# Mutating an antibody Fv against a Pedobacter DUF2116 protein

The target was a DUF2116 family Zn-ribbon domain-containing protein from Pedobacter.

Target sequence: MGNCLDCGKKLSGRLDKKFCDDYCRGHYNNELNKNKNTALKEINSILKKNAAILQKLEEKGVTKLTQQMLIVAGFDFNFFTHQLSGQAGEVYNCCYNYGYCFVTENELVLKVIGDRNKF

Starting Fv, numbered sequentially along each chain: VH: EVQLLESGGGVVQPGGSLRLSCAASGFDISNYAMNWVRQAPGRGLEWVSAISGSGGSTYYADSVKGRFTISRDNSKNTLYLQMNSLRAEDTAVYYCAKDKKEQYGGYFAGNLDYWGQGTLVTVSS VL: DIVMTQSPLSLPVTPGEPASISCRSSQSLDVFDIANGLDWYLQKPGQSPQLLIYLISDRLSGVPDRFSGSGSGTDFTLKISRVEAEDVGVYYCMQILLTPVTFGQGTRLEIK

Backbone model:
């Protein structure tokens, strides 16, 4: 004896039935996808903001700055998409196609990465 | 509940050394940058030093650079300040302060949301 | 170093009246058109400093709505819409744009 996964009402008919009707099936699946999409949208929003900050700096010709300047601009250092190694072994943290590398404890340099991600 | 408790202050002669400790509870200091801020008697606040959550990056005010060393022992949830070559100008209450932003890595932000009660350091001949 | 200059240094206020504290930096704290590089702290008598406002205008959780921060560039303001007795103490602004991090000299708020 099964109950509707969405509304909890007792089901009748086929043994493998999971929902009262198409409304309950659609509502249940929409609630599941809503939670997943919210989390993905939040993380992507942070990454897009980070990338936009780096892009704006690159567009203004800024190639060297401090980490405090990025923090003040709203950059979140907890989020990047990937890391790349430079030829001298330096590590670039990348938000999509915009990267940065620490050259001292506090100073960093910016780099536009050749591989393009579709935005 | 977040708490910070400084210890190790006292009276010391010029040229002497002291080691301050800040015991943290209610949070894991490895996730946060930690700071020392001091206040001379009757004076305002002066930022002294900061250290990243991992300990990989350290920052100092010019007035203490080369004489003070900030460090942390994350397994003991404790922040330290080694003060060498002390001067009369170093006389102050020393506060331990937590950065608001959780950061996994070597970053420093400076929004200090929790402060300890302070420990007094007096440098006098 | 970035020098932070507060005015007034002493601020007597009648309870229930507004108060305004000015903070000026020796250079712009903006990063592009983004103004976030300043915090406000209160040190009540006999207590450790406490964060009130961070990133110019964001109130820390538990800070009453009567406190508000604003400003950009080199000019910043903390406003208290209606001063209460528990608001007495010394108010400090602090810039976080450059190391060393620097405070203003403080504004002592007292009840008349």
């Amino acid at each position: 004896m099964g109950n509707c996964l969405d509304c909890g009402k007792k089901l009748s008919g086929r043994l493998d039935k999971k929902f009262c009707d198409d409304y309950c099936r659609g509502h249940y699946n929409n609630e599941l996808n809503k939670n997943k999409n919210t989390a993905l949208k939040e993380i992507n929003s942070i990454l897009k903001k980070n990338a936009a900050i780096l892009q704006k700096l690159e567009e203004k010709g800024v190639t060297k700055l401090t980490q405090q300047m990025l923090i003040v601009a709203g950059f979140d250092f907890n989020f990047f998409t990937h890391q790349l190694s430079g030829q001298a072994g330096e590590v670039y943290n990348c938000c999509y196609n915009y990267g940065y590398c620490f050259v001292t404890e506090n100073e960093l340099v910016l780099k536009v990465i050749g591989d393009r991600n579709k935005f | 509940e977040v708490q910070l408790l400084e210890s190790g202050g006292g009276v010391v002669q010029p040229g002497g050394s002291l080691r301050l400790s800040c015991a943290a509870s209610g949070f894991d200091i490895s996730n946060y940058a930690m700071n020392w801020v001091r206040q001379a008697p009757g004076r305002g606040l002066e930022w002294v030093s900061a250290i990243s959550g991992s300990g990989g990056s350290t920052y100092y005010a010019d007035s203490v650079k080369g004489r003070f060393t900030i460090s942390r022992d994350n397994s003991k949830n404790t922040l330290y300040l080694q003060m060498n070559s002390l001067r009369a100008e170093d006389t102050a209450v020393y506060y331990c302060a937590k950065d608001k932003k959780e950061q996994y890595g070597g970053y420093f932000a400076g929004n200090l949301d929790y402060w300890g009660q302070g420990t007094l350091v007096t440098v006098s001949s | 170093d970035i020098v932070m200059t507060q005015s007034p240094l002493s601020l007597p206020v009648t309870p229930g009246e507004p108060a305004s504290i000015s903070c000026r930096s020796s250079q712009s704290l903006d990063v592009f058109d983004i103004a976030n590089g300043l915090d406000w702290y209160l040190q009540k008598p006999g207590q450790s400093p406490q964060l009130l406002i961070y990133l110019i205008s964001d109130r820390l959780s538990g800070v009453p709505d009567r406190f508000s921060g604003s400003g950009s560039g080199t000019d910043f303001t903390l406003k208290i819409s209606r001063v209460e007795a528990e608001d007495v103490g010394v108010y400090y602004c602090m810039q976080i744009l450059l190391t060393p991090v620097t405070f203003g000299q403080g504004t002592r708020l007292e009840i008349k």

All structures and binding effects here were computed, not measured.

## VH Tyr107Asp + VH Phe108His

Predicted affinity after VH Tyr107Asp + Phe108His decreased relative to the starting design, which remained the reference. In CDR-H3, Tyr107 had rested against target Phe77 and Phe102, and Phe108 against target Gln68. The candidate could not be placed reliably, perhaps because aspartate is a poor partner for aromatic rings, though histidine may have contributed.

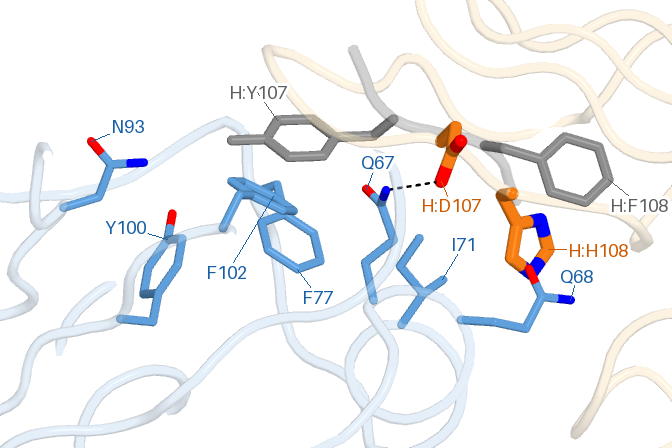
VH Tyr107Asp + Phe108His near target Gln68, Phe77 and Phe102, with old side chains gray, new ones orange and target residues blue. Throughout, dashed lines are the polar contacts of just the one model drawn; the text counts only contacts that most of the models share.

## VH Ala33Gly + VL Ile34Leu

The bottom line on VH Ala33Gly + VL Ile34Leu was much better predicted binding, making this the new reference. VH position 33, in CDR-H1, made no persistent contact either way. In CDR-L1, Ile34 had met only target Ala73, whereas leucine also reached Lys56 and Leu57. Branching farther from the backbone may suit that helical surface.

The pose also shifted. VL Phe32 gained target Leu65, VL Asp33 formed a salt bridge with target Lys60, and VH Lys101 packed against target Asp76. VH Tyr107, VH Phe108 and VL Val31 lost their packing on target Phe102, Gln68 and Ala73, respectively. Neither mutation could be credited alone.

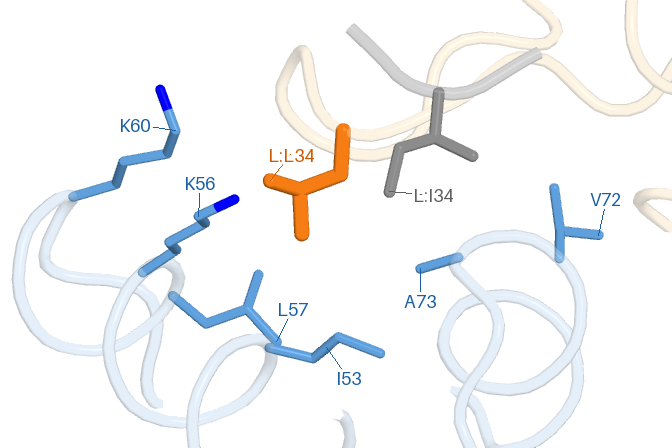
VL Ile34Leu beside target Lys56, Leu57 and Ala73.

## VH Gly105Asn + VH Tyr107Glu + VL Val31Leu + VL Ala35Leu

Checked in silico, these four mutations looked like a major downgrade. VH Gly105 had no stable contact, but VH Tyr107 had covered target Gln67, Ile71 and Phe77. VL Val31 had sat on target Met69 and Val72, and VL Ala35 on Val72. No dependable pose emerged. An acid at VH 107 was again a suspect, as was crowding around Val72.

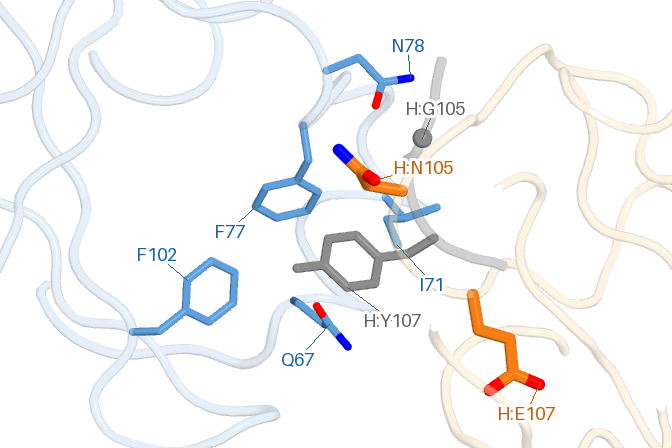
VH Tyr107Glu + Gly105Asn, overlaid on the reference pose near target Gln67, Ile71, Phe77 and Asn78.

## VH Gly110Tyr + VL Phe32Tyr

Modelled affinity increased with VH Gly110Tyr + VL Phe32Tyr, and the candidate became the reference. Where glycine had offered no lasting contact, VH Tyr110 packed against target Gln68. VL Tyr32 kept phenylalanine's contacts with target Leu57, Val62 and Leu65. VL Leu97 picked up target Val72, while VH Lys101 stopped packing on target Asp76. The added CDR-H3 ring was a plausible source of the gain, though it was not tested alone.

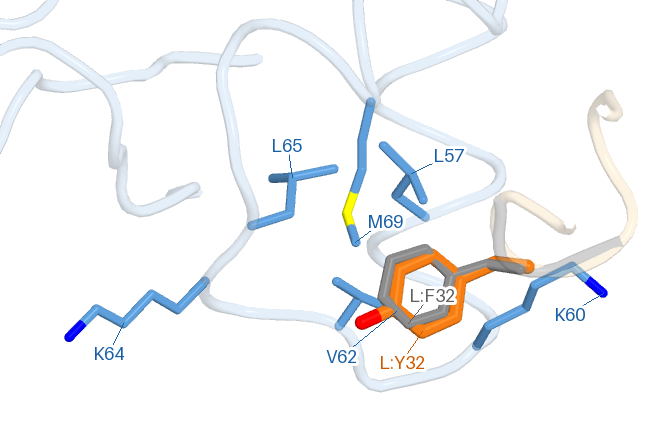
VL Phe32Tyr among target Leu57, Val62 and Leu65.

## VH Phe108Val + VL Gly37Asn

For VH Phe108Val + VL Gly37Asn, the verdict was much poorer predicted binding. VH Phe108 had made a backbone hydrogen bond to target Gln68, and VL Gly37 had grazed target Val72. The candidate's placement was uncertain. Valine retains the backbone groups, so any harm it did may have come through loop shape.

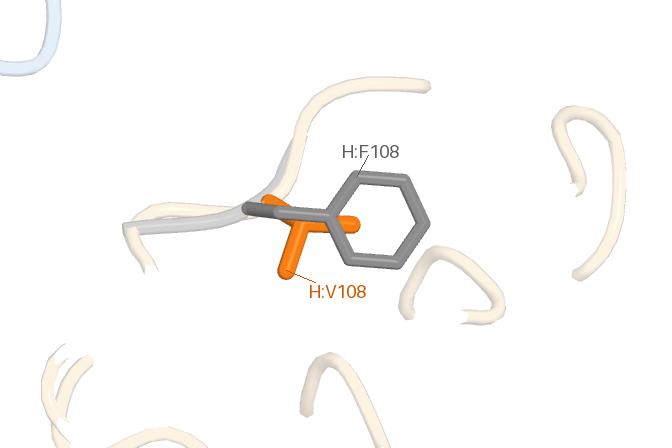
VH Phe108Val, with no target residue close enough to draw.

## VH Glu102Met + VH Gln103Phe + VL Tyr32Phe + VL Leu97Thr

In the computation, this set looked like a substantial downgrade, with no convincing pose. VH Glu102 had hydrogen-bonded through its backbone to target Asn78, which VH Gln103 only brushed. VL Tyr32Phe restored a ring that had made the same contacts earlier. Threonine put a smaller, polar group where VL Leu97, in CDR-L3, had covered target Met69 and Val72, probably a poor match for those hydrophobic side chains.

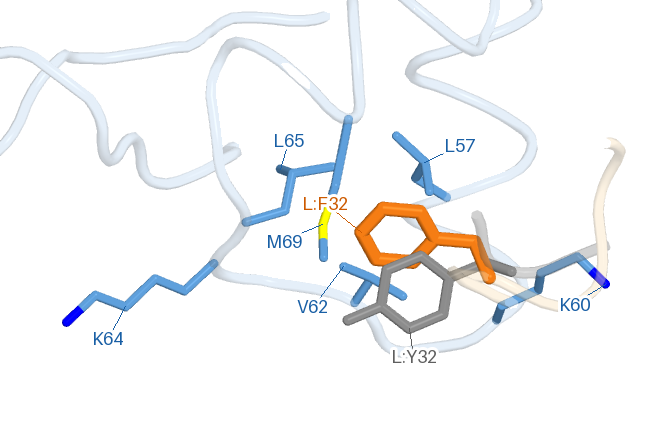
VL Tyr32Phe, overlaid on the reference pose near target Leu57, Val62 and Leu65.

## VH Tyr59Leu + VL Gly37Ser

Expected affinity fell sharply with VH Tyr59Leu + VL Gly37Ser. In CDR-H2, leucine gave up tyrosine's marginal contact with target Asn106. VL Ser37 packed on target Val72, which glycine had only skimmed, but VL Leu97 lost that same residue. Even a small side chain at VL 37 may intrude, although these modest changes did not fully explain the drop.

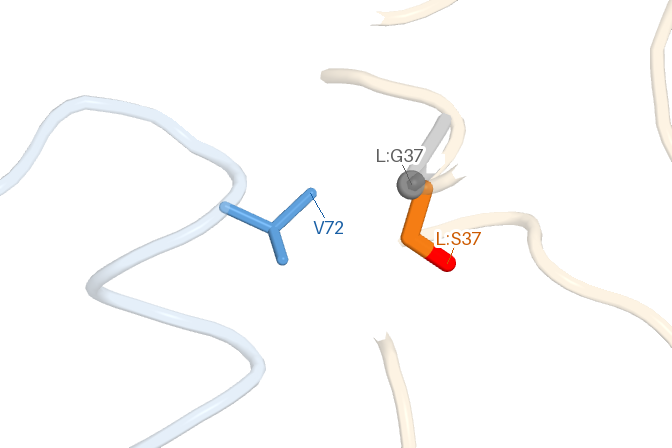
VL Gly37Ser beside target Val72.

## VL Leu34Phe + VL Gly37Leu

The upshot of VL Leu34Phe + Gly37Leu was far weaker predicted binding. Leu34 had fitted against target Lys56, Leu57 and Ala73, with Gly37 at the edge of Val72. Both mutations added bulk, and no trustworthy pose resulted. Asparagine, serine and leucine at VL 37 had now all accompanied large losses, suggesting little room there.

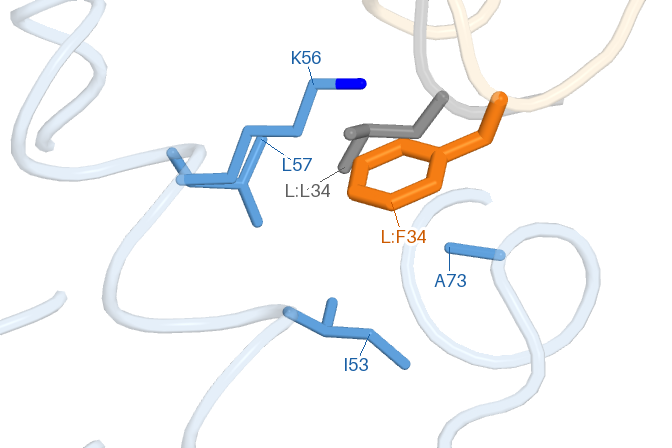
VL Leu34Phe near target Ile53, Lys56, Leu57 and Ala73.

## VL Leu55Gln + VL Leu97Val

Tested computationally, VL Leu55Gln + Leu97Val looked like a downgrade. In CDR-L2, Gln55 turned a glancing contact with target Val72 into a hydrogen bond to its backbone. Val97, however, only brushed target Gln68 and Val72, where leucine had packed on Met69 and Val72. The new bond apparently did not repay the lost hydrophobic reach.

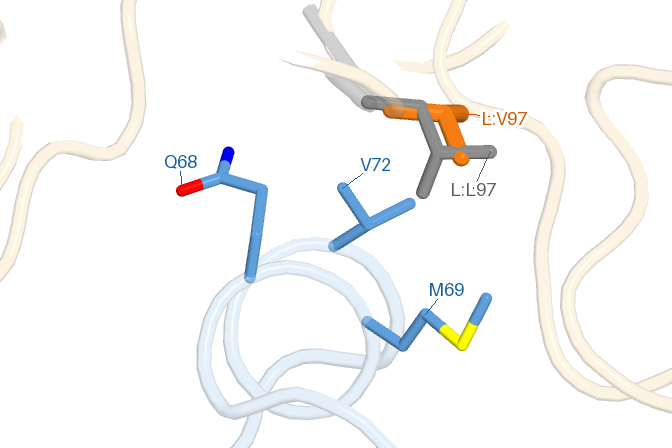
VL Leu97Val near target Gln68, Met69 and Val72.

## VL Tyr32Phe + VL Leu34Ile + VL Asn36Tyr + VL Leu97Arg

Computed affinity dropped steeply after these four VL mutations, and the binding mode was unresolved. The first two restored starting residues facing target Leu57 and its neighbours. Tyrosine enlarged Asn36, which had lightly touched target Val72, and arginine brought charge to Leu97's position against target Met69 and Val72. Either could have disrupted that nonpolar patch.

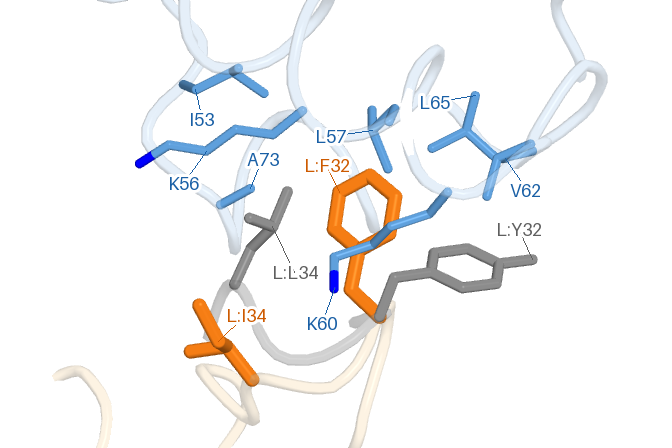
VL Tyr32Phe + Leu34Ile, overlaid on the reference pose near target Lys56, Leu57, Val62 and Ala73.

## VH Gln103Tyr + VH Tyr110Thr

The net result of VH Gln103Tyr + Tyr110Thr was poorer predicted binding. Tyr103 went from glutamine's faint contact with target Asn78 to hydrogen-bonding with Gln67 and packing on Gln67 and Phe77. VH Ser57 gained a hydrogen bond to target Glu105, and VH Lys101 packed on target Asp76 again.

Against that, Thr110 only grazed target Gln68 and Ile71, where tyrosine had packed on Gln68. VH Tyr107 lost target Phe77, VH Phe108 its bond to Gln68, and VL Leu97 target Met69. The new contacts seemed to come at the expense of more useful ones.

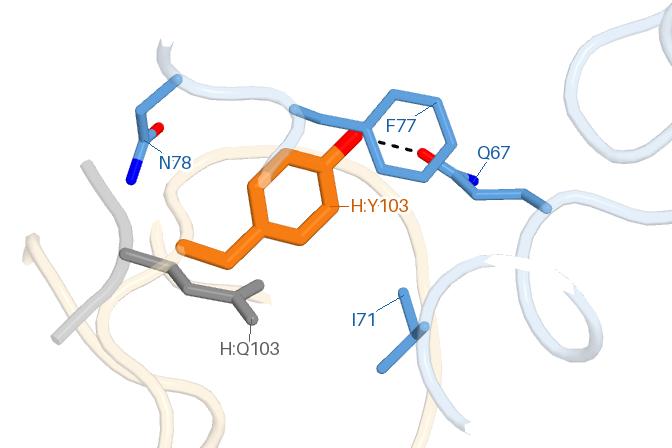
VH Gln103Tyr near target Gln67, Ile71, Phe77 and Asn78.

## VH Gly105Tyr + VL Val31Arg

On modelling, VH Gly105Tyr + VL Val31Arg looked like a severe downgrade, without a reliable pose. VH Gly105 had just reached target Asn78, and VL Val31 had packed on target Met69 and Val72. As with asparagine and leucine at these positions earlier, the larger residues may have restricted CDR-H3 or crowded the hydrophobic patch.

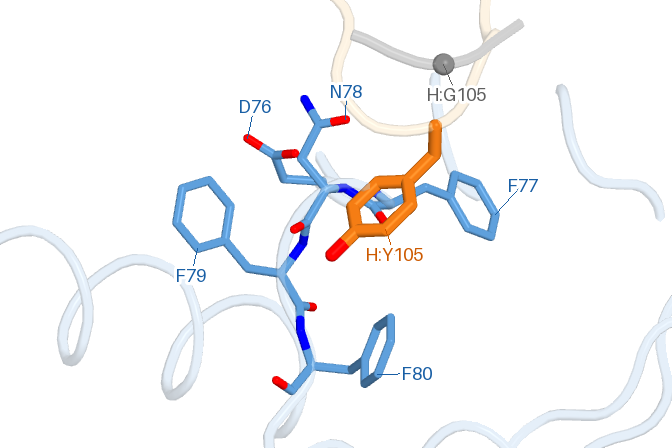
VH Gly105Tyr, overlaid on the reference pose near target Asp76, Phe77 and Asn78.

## VH Tyr59Ser + VL Asn36Arg + VL Ile96Pro + VL Leu97Lys

Predicted affinity decreased greatly with these four mutations, and the Fv could not be positioned with confidence. VH Tyr59 and VL Asn36 had been marginal contacts, at target Asn106 and Val72. VL Ile96 had packed on Val72 and made a backbone hydrogen bond to target Gln68; proline lacks an amide hydrogen and constrains the loop. Arginine and lysine also introduced charge where VL Leu97 had covered target Met69 and Val72.

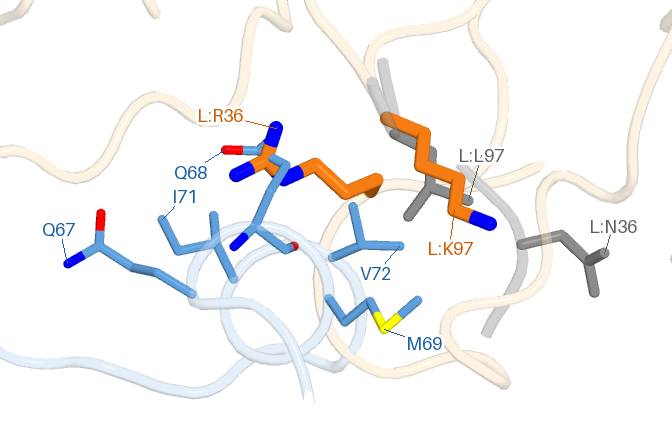
VL Leu97Lys + Asn36Arg, overlaid on the reference pose near target Gln68, Met69 and Val72.

## VH Glu102His + VH Gln103Tyr + VH Tyr110Leu + VL Asn36Val

The bottom line on this combination was much poorer computed binding, with no settled pose. It altered VH Glu102 and Gln103 beside target Asn78, removed the VH Tyr110 ring from target Gln68, and changed VL Asn36 near target Val72. Once more, installing tyrosine at VH 103 while removing it from 110 fared badly, but the effects could not be separated.

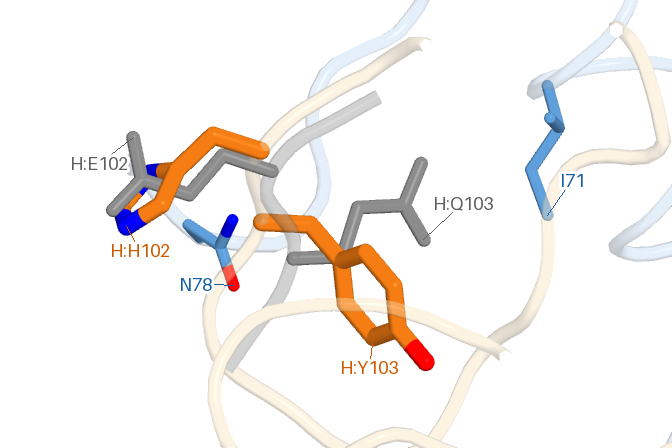
VH Gln103Tyr + Glu102His, overlaid on the reference pose near target Ile71 and Asn78.

## VH Tyr104Ile + VL Ala35Tyr

Checked in silico, VH Tyr104Ile + VL Ala35Tyr looked like a large downgrade. VH Ile104 merely brushed target Asn78, losing tyrosine's backbone hydrogen bond. VL Tyr35 extended alanine's contact with target Val72 to Ala73, but VL Tyr32 lost target Leu65 and VL Leu97 lost Met69. The added bulk may have displaced its neighbours.

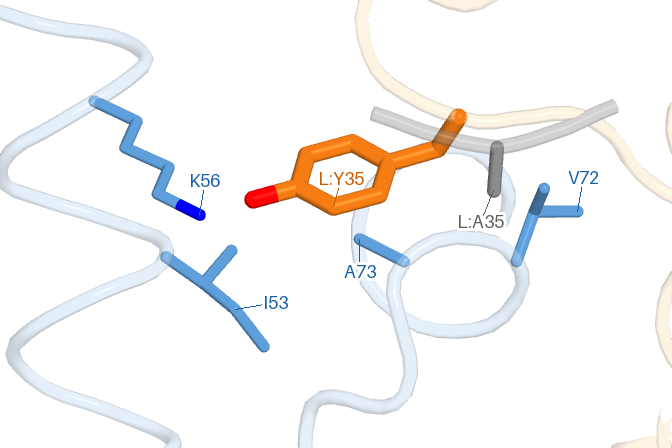
VL Ala35Tyr near target Lys56, Val72 and Ala73.

## VH Gln103Leu + VH Gly106Asn + VH Ala109Ser + VL Leu98Tyr

Modelled affinity rose with these four mutations, and the candidate became the reference. VH Leu103 exchanged a faint contact with target Asn78 for packing on Ile71. VL Tyr98 reached target Met69, where leucine had made no consistent contact. VH Asn106 newly grazed target Gln67, while VH Ser109, like alanine, only skimmed Gln68 and Ile71. VL Tyr32 lost target Leu65. Added hydrophobic packing probably helped, though no mutation was isolated.

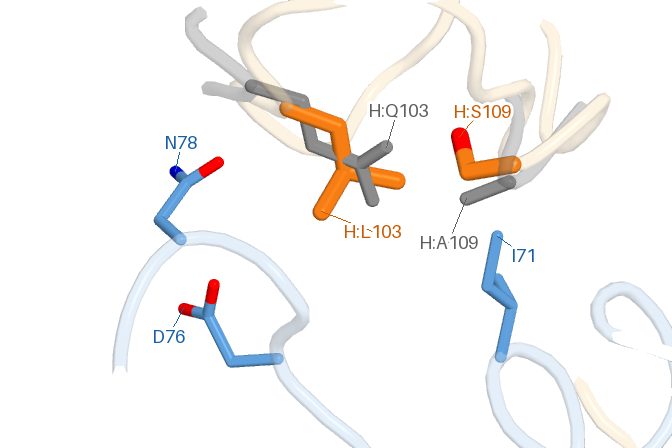
VH Gln103Leu + Ala109Ser near target Ile71, Asp76 and Asn78.

## What this target wants from a binder

That last candidate was the best overall, with a confidently modelled interface and far better predicted binding than the start. It carried VH Ala33Gly + Gln103Leu + Gly106Asn + Ala109Ser + Gly110Tyr and VL Phe32Tyr + Ile34Leu + Leu98Tyr.

Final Fv: VH: EVQLLESGGGVVQPGGSLRLSCAASGFDISNYGMNWVRQAPGRGLEWVSAISGSGGSTYYADSVKGRFTISRDNSKNTLYLQMNSLRAEDTAVYYCAKDKKELYGNYFSYNLDYWGQGTLVTVSS VL: DIVMTQSPLSLPVTPGEPASISCRSSQSLDVYDLANGLDWYLQKPGQSPQLLIYLISDRLSGVPDRFSGSGSGTDFTLKISRVEAEDVGVYYCMQILYTPVTFGQGTRLEIK

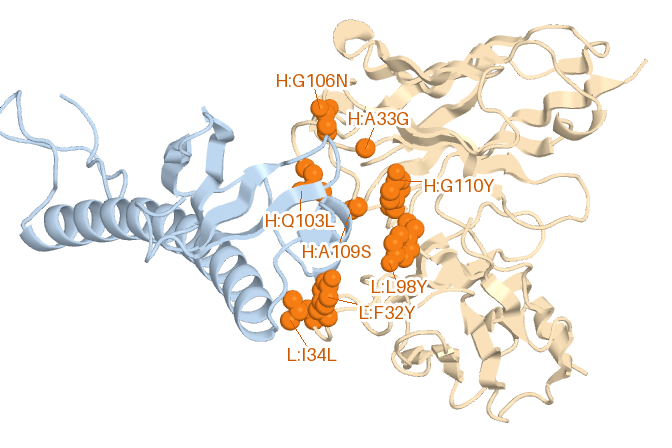
The final complex, with the target pale blue, the binder pale orange and side chains that differ from the start as orange spheres.

The predictions favored hydrophobic cover for target Met69 and Val72, shared among VL Val31, Ala35, Ile96, Leu97 and Tyr98. Around target Leu57, they favored an aromatic ring at VL 32 and leucine at VL 34. In CDR-H3, they favored leucine at 103 against target Ile71, tyrosine at 107 against Ile71, Phe77 and Phe102, and tyrosine at 110 against Gln68.

The favored design also held backbone hydrogen bonds from VH Glu102 and Tyr104 to target Asn78, and from VH Phe108 and VL Ile96 to target Gln68. VH Tyr59 hydrogen-bonded to target Asn106, and salt bridges joined VH Lys101 to target Asp76 and VL Asp33 to target Lys60.

The predictions disfavored acids at VH 107, aromatics at VH 103, shorter or charged residues at VL 97, extra bulk at VL 31 and 35, and replacing VL Asn36, VL Gly37 or VH Gly105. Every candidate combined mutations, so these preferences remain inferences.